The target is SAP18, a subunit of a histone deacetylase complex.

Target sequence: MAEAARRQGGGRPLPPPPRGVNQQPPRPKPEPVDREKTCPLLLRVFTKSGGHHTSEDYAVRGKEPKDEVQIYTWKDASLRELTDLVKEVSVAARRRNARLSFAFVYPNNKGGYNVREVGETMAYPNRKQPDDSKTLSELPFEIGDYLDVAIY

Starting minibinder sequence: MVKIKDLEKLKEKLINANIKSKMSKIMLVAFVRQIIRNLKKSSGEISKKKYYELLEEWGPEVEKQQKDAHPDAEVKFDKEYLKIN

Every structure and every change in binding described here is a computational prediction, unconfirmed by measurement.

## Step 1: Arg37→Gln

Arg37, on binder helix 2, forms salt bridges with target Asp84 and Glu88 and rests against Leu85. What happens when it becomes a neutral glutamine?

Result: Predicted affinity is higher, and the variant becomes the incumbent, the design on which the next mutation is made. Gln37 keeps only the Leu85 contact, while hydrogen bonds appear from binder Gln34 to target Glu81 and from the binder's Val62 backbone to target Tyr72. The shorter side chain may let the helices settle more favorably.

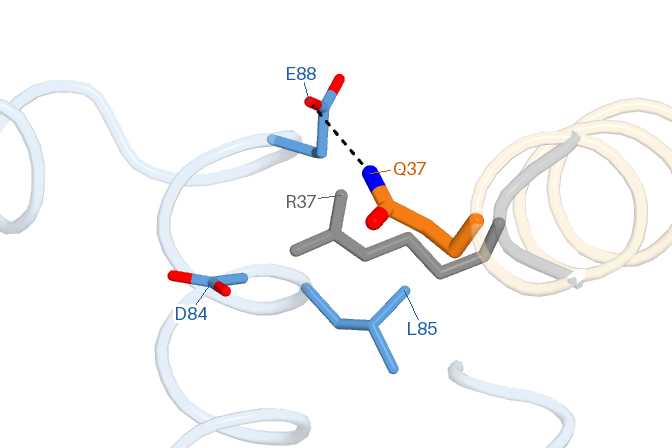
Arg37→Gln beside target Asp84, Leu85 and Glu88, with the old side chain gray, the new one orange and target residues blue. Each close-up shows one of several predicted models, with close polar atoms joined by dashes; the description keeps to bonds found in a majority of the models.

## Step 2: Asn38→Met

Binder Asn38, on helix 2, hydrogen-bonds to target Arg35 and touches Trp74. How does a hydrophobic methionine compare?

Result: Predicted affinity is about the same, so the incumbent stays. Met38 lies against target Arg35, Glu36 and Trp74, perhaps just offsetting the hydrogen bonds lost at binder positions 38 and 34.

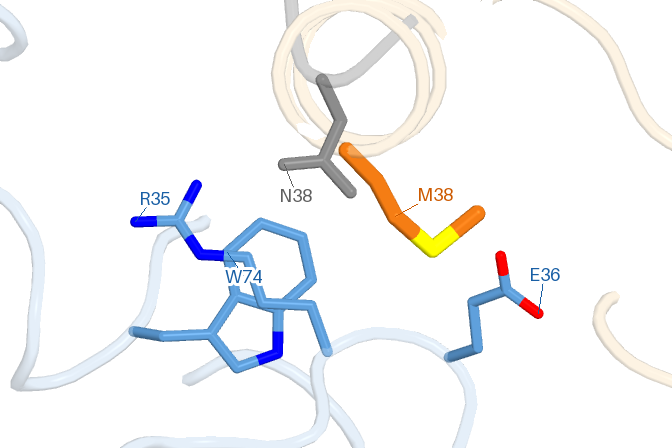
Asn38→Met with target Arg35, Glu36 and Trp74.

## Step 3: Lys41→Ala

Lys41, at the end of binder helix 2, makes a salt bridge with target Glu81. What does trimming it to alanine do?

Result: The variant matches the incumbent in silico and is not kept. Ala41 has no stable target contact, suggesting that the bridge adds little, as is common for ion pairs near water.

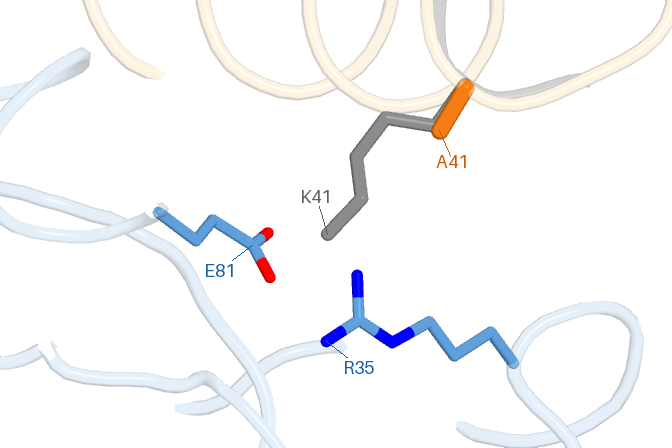
Lys41→Ala with target Arg35 and Glu81.

## Step 4: Gln34→Ala

Gln34, on binder helix 2, touches target Tyr72, Thr73 and Trp74 and hydrogen-bonds to Glu81. How does alanine fare here?

Result: The mutation outperforms the incumbent in silico and is carried forward. Ala34 still meets target Tyr72 and Trp74, while binder Asn38 trades its hydrogen bond to target Arg35 for simple contact. A small, helix-favoring residue probably fits these rings more comfortably.

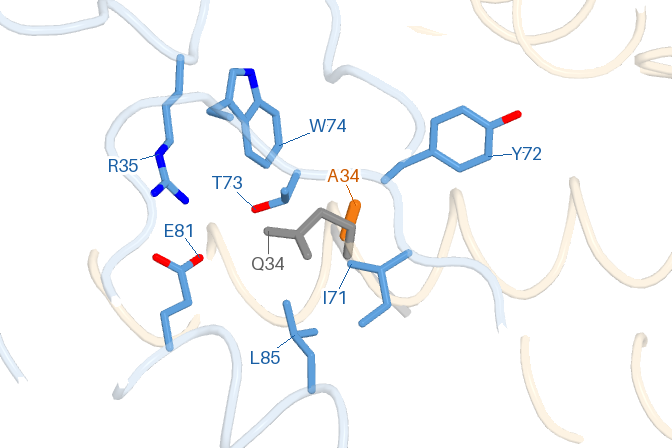
Gln34→Ala among target residues including Tyr72, Thr73, Trp74 and Glu81.

## Step 5: Trp58→Ile

Trp58, on binder helix 3, spans target Glu36 through Pro40 and also reaches Trp74. What follows from using a smaller hydrophobic residue?

Result: The modelled interface deteriorates sharply, and Trp58 stays. Ile58 reaches only target Cys39, and binder Lys50 loses its hydrogen bond to the target's Glu36 backbone. This surface seems to need the breadth of the indole ring.

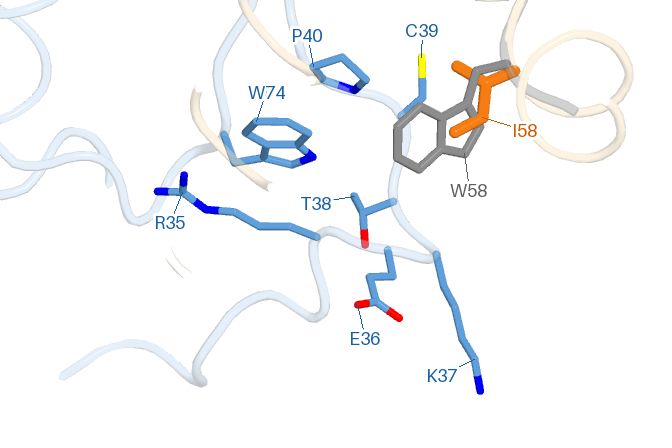
Trp58→Ile with target Arg35 through Pro40 and Trp74.

## Step 6: Glu61→Leu

Binder Glu61, on helix 3, leans on target Cys39. Does replacing its charge with a hydrocarbon matter?

Result: Predicted affinity holds level, leaving the incumbent in place. Leu61 makes the same contact, which apparently does not depend on charge.

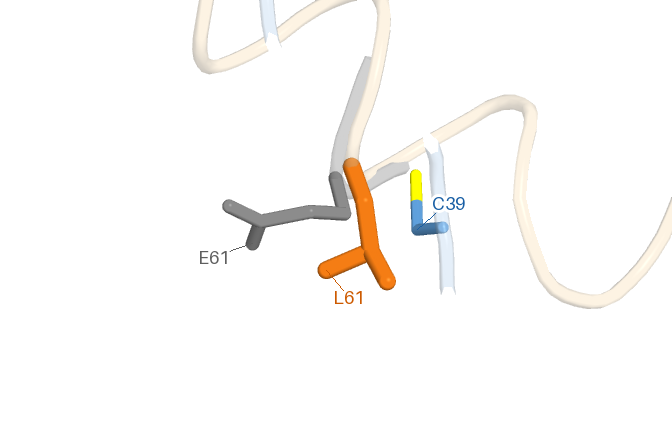
Glu61→Leu beside target Cys39.

## Step 7: Gln37→Leu

Gln37, on binder helix 2, sits against target Leu85. What comes of pairing leucine with leucine?

Result: The variant underperforms badly in silico and is dropped. No reliable binding pose emerges, so contacts cannot explain the loss. Arginine and glutamine both have polar tips, which may be needed near target Glu81, Asp84 and Glu88.

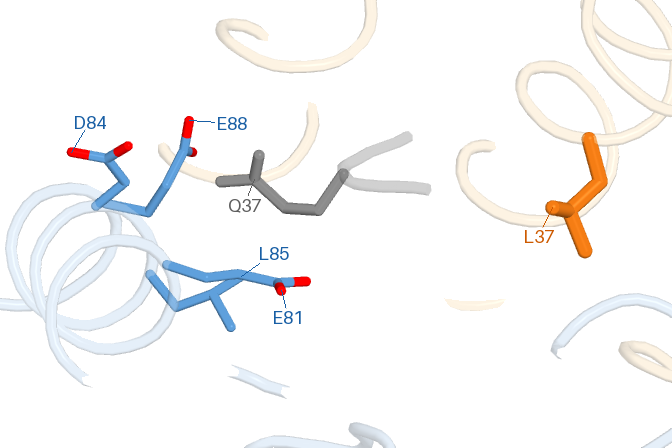
Gln37→Leu laid onto the incumbent's pose, with target Glu81, Asp84, Leu85 and Glu88.

## Step 8: Lys40→Arg

Binder Lys40, on helix 2, only grazes target Glu88. What changes with arginine's longer reach?

Result: The two designs perform alike in silico, and Lys40 remains. Arg40 forms a salt bridge with target Glu88, but the cost of shedding water may cancel the benefit.

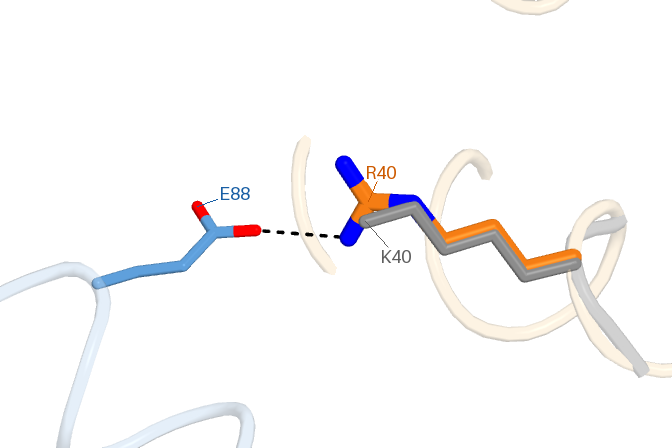
Lys40→Arg beside target Glu88.

## Step 9: Asn38→Met and Gln66→Met

Binder Asn38, on helix 2, touches target Arg35 and Trp74, while Gln66, on binder helix 3, hydrogen-bonds to target Gln70 and Tyr72. How do methionines at both sites perform?

Result: The modelled interface improves, and both mutations join the incumbent. Met38 adds contact with target Glu36, Met66 nestles against target Leu42, Gln70 and Tyr72, and binder Ala69 reaches target Arg44. The binder's Lys41 salt bridge and Lys50 hydrogen bond disappear. Broader nonpolar packing plausibly outweighs the lost polar bonds. Met38 was neutral on an earlier incumbent, but Met66 is untested alone, so the credit belongs to the pair.

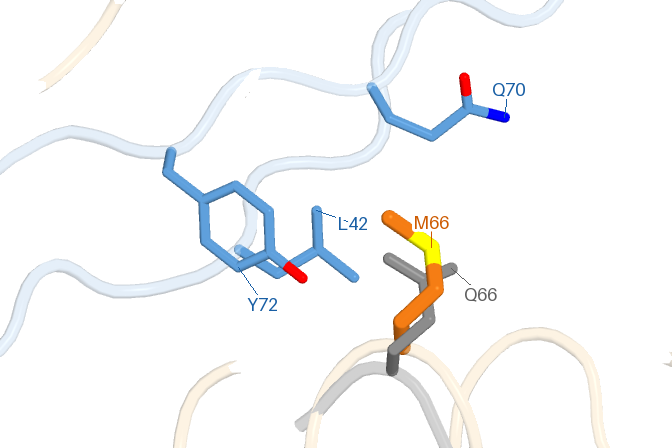
Gln66→Met with target Leu42, Gln70 and Tyr72.

## Step 10: Lys11→Asp and Met38→Trp

Lys11, on binder helix 1, forms a salt bridge with target Glu88, and binder Met38 covers target Arg35, Glu36 and Trp74. What does a charge reversal combined with a large ring do?

Result: Predicted affinity is essentially unchanged, and neither mutation is kept. Asp11 puts like charges together at target Glu88, while Trp38 keeps methionine's partners and several other contacts shift. The mutations could each be neutral or could cancel.

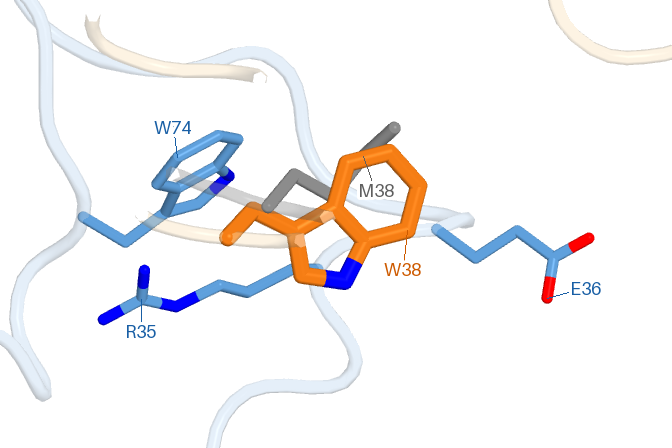
Met38→Trp with target Arg35, Glu36 and Trp74.

## Step 11: Ala30→Tyr and His70→Arg

Ala30, on binder helix 2, touches target Tyr72, and His70, in a binder loop, hydrogen-bonds to target Glu68. What is the effect of enlarging both?

Result: Predicted affinity is lower, so the incumbent stands. Tyr30 contacts target Val69 and Gln70 instead of Tyr72. Arg70 merely brushes target Gln70, which binder Ile26 no longer meets. Crowding by the tyrosine is plausible, though this step cannot separate the mutations.

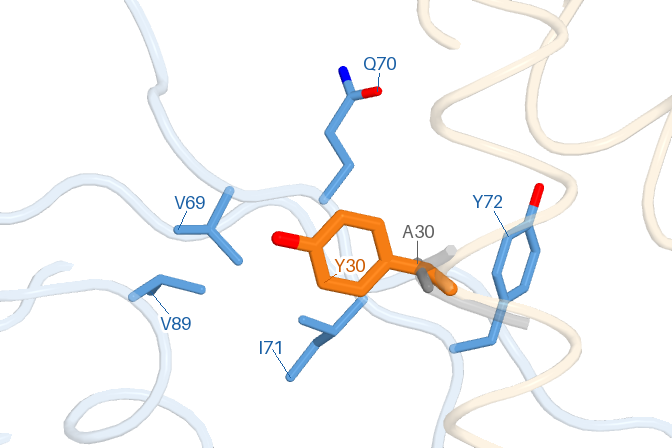
Ala30→Tyr with target Val69 through Tyr72 and Val89.

## Step 12: Lys41→Phe

Lys41, on binder helix 2, now lies against target Arg35, another positive charge. How does an uncharged ring behave there?

Result: Predicted affinity is far lower, and the mutation is discarded. The binder cannot be placed with confidence, leaving no contacts to interpret. Since alanine was tolerated earlier, the ring's bulk is a likelier cause than the missing charge.

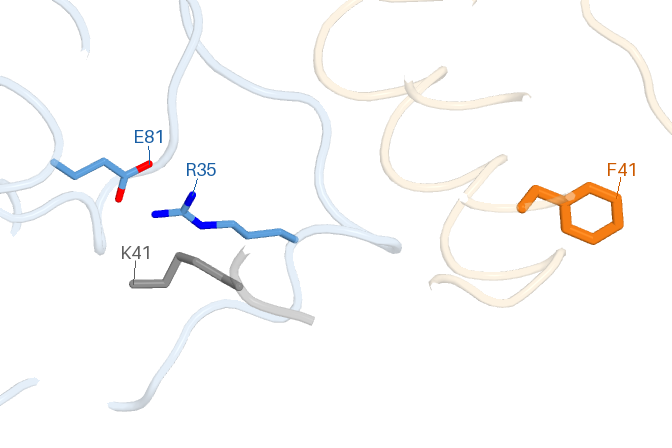
Lys41→Phe laid onto the incumbent's pose, with target Arg35 and Glu81.

## Step 13: Ala34→Gly

Ala34, on binder helix 2, faces target Tyr72 and Trp74. What if its methyl group goes?

Result: The modelled interface is about as good as before, and Ala34 is retained. Gly34 hardly reaches either ring, so smallness may matter more here than contact.

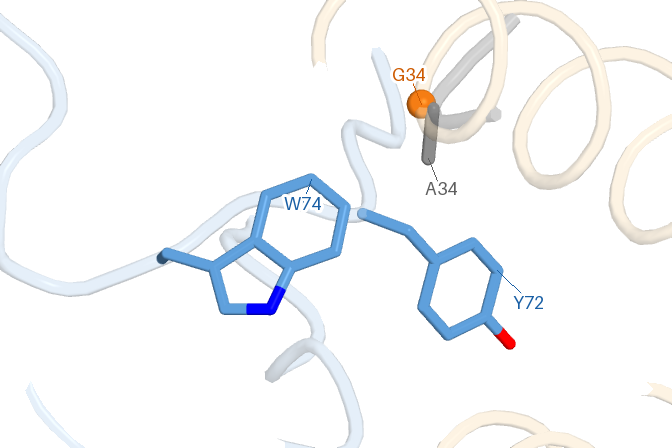
Ala34→Gly with target Tyr72 and Trp74.

## Step 14: Phe31→Val

Binder Phe31, on helix 2, makes only glancing contact with target Tyr72. How does a compact valine compare?

Result: It ties with the incumbent in silico and is not adopted. Binder Val31 and Gln65 both settle against target Tyr72, while binder Trp58 loses target Glu36, changes that may balance.

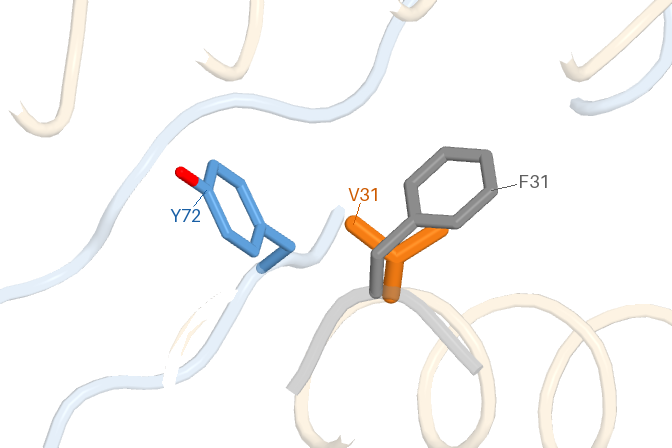
Phe31→Val beside target Tyr72.

## Step 15: His70→Arg

The binder's loop residue His70 hydrogen-bonds to target Glu68. What does arginine do on its own?

Result: Predicted affinity hardly moves, and His70 stays. Arg70 only skims target Glu68 and Gln70, so the hydrogen bond seems dispensable. This points to Tyr30, alone or in combination, as the problem in step 11.

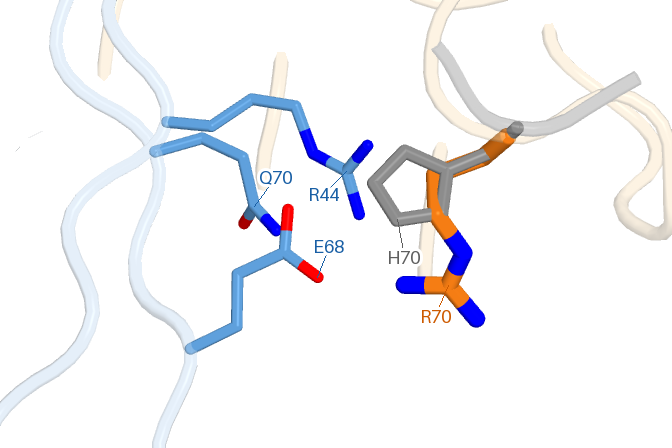
His70→Arg with target Arg44, Glu68 and Gln70.

## Step 16: Ile26→Gln and Ser42→Tyr

Ile26, on binder helix 2, rests on target Gln70, and Ser42, in a binder loop, scarcely reaches target Glu36. What happens when one turns polar and the other aromatic?

Result: The pair performs on a par with the incumbent in silico and is left out. Gln26 nearly loses target Gln70. Tyr42 hydrogen-bonds to the backbone of target Val33 and Arg35 and lies along Arg35 and Glu36, while binder Lys41 gains a salt bridge to target Asp76. Gains at one site may offset losses at the other.

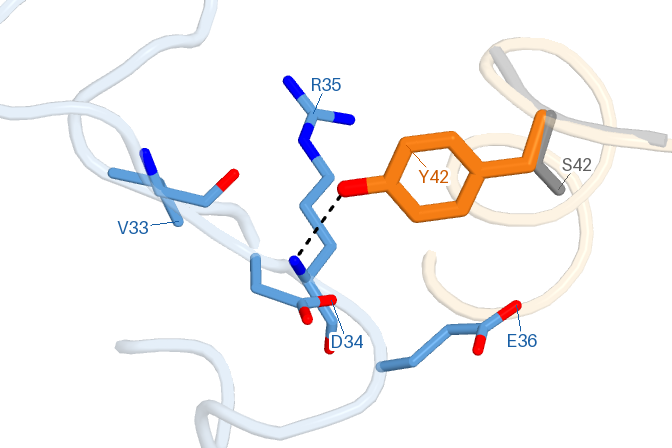
Ser42→Tyr with target Val33 through Glu36.

## The overall best design

The design from step 9 ranks highest. It carries Gln34→Ala, Arg37→Gln, Asn38→Met and Gln66→Met, and its predicted affinity is far higher than the starting design's, with a confidently modelled interface.

Final sequence: MVKIKDLEKLKEKLINANIKSKMSKIMLVAFVRAIIQMLKKSSGEISKKKYYELLEEWGPEVEKQMKDAHPDAEVKFDKEYLKIN

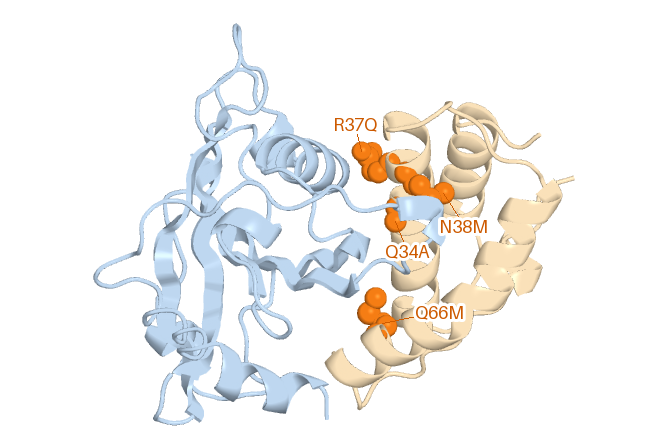
The final complex, with the target pale blue, the binder pale orange and side chains that differ from the start as orange spheres.

## What SAP18 wants from a binder

The predictions favor two helices fitted closely around target Tyr72 and Trp74. On binder helix 3, they favor a broad tryptophan at 58, covering target Cys39, Pro40 and Trp74. Binder Val62 and Gln65 supply hydrogen bonds, though neither is varied here. On helix 2, they favor a small residue at 34, probably another at 30, and a neutral, polar glutamine at 37. Flexible, nonpolar methionines at binder positions 38 and 66 help when introduced together.

Individual salt bridges at binder positions 40 and 41 and the hydrogen bond at 70 add little predicted affinity. The models argue against shrinking the binder's Trp58 to isoleucine, placing leucine at 37 or phenylalanine at 41, and probably against a bulky ring at 30.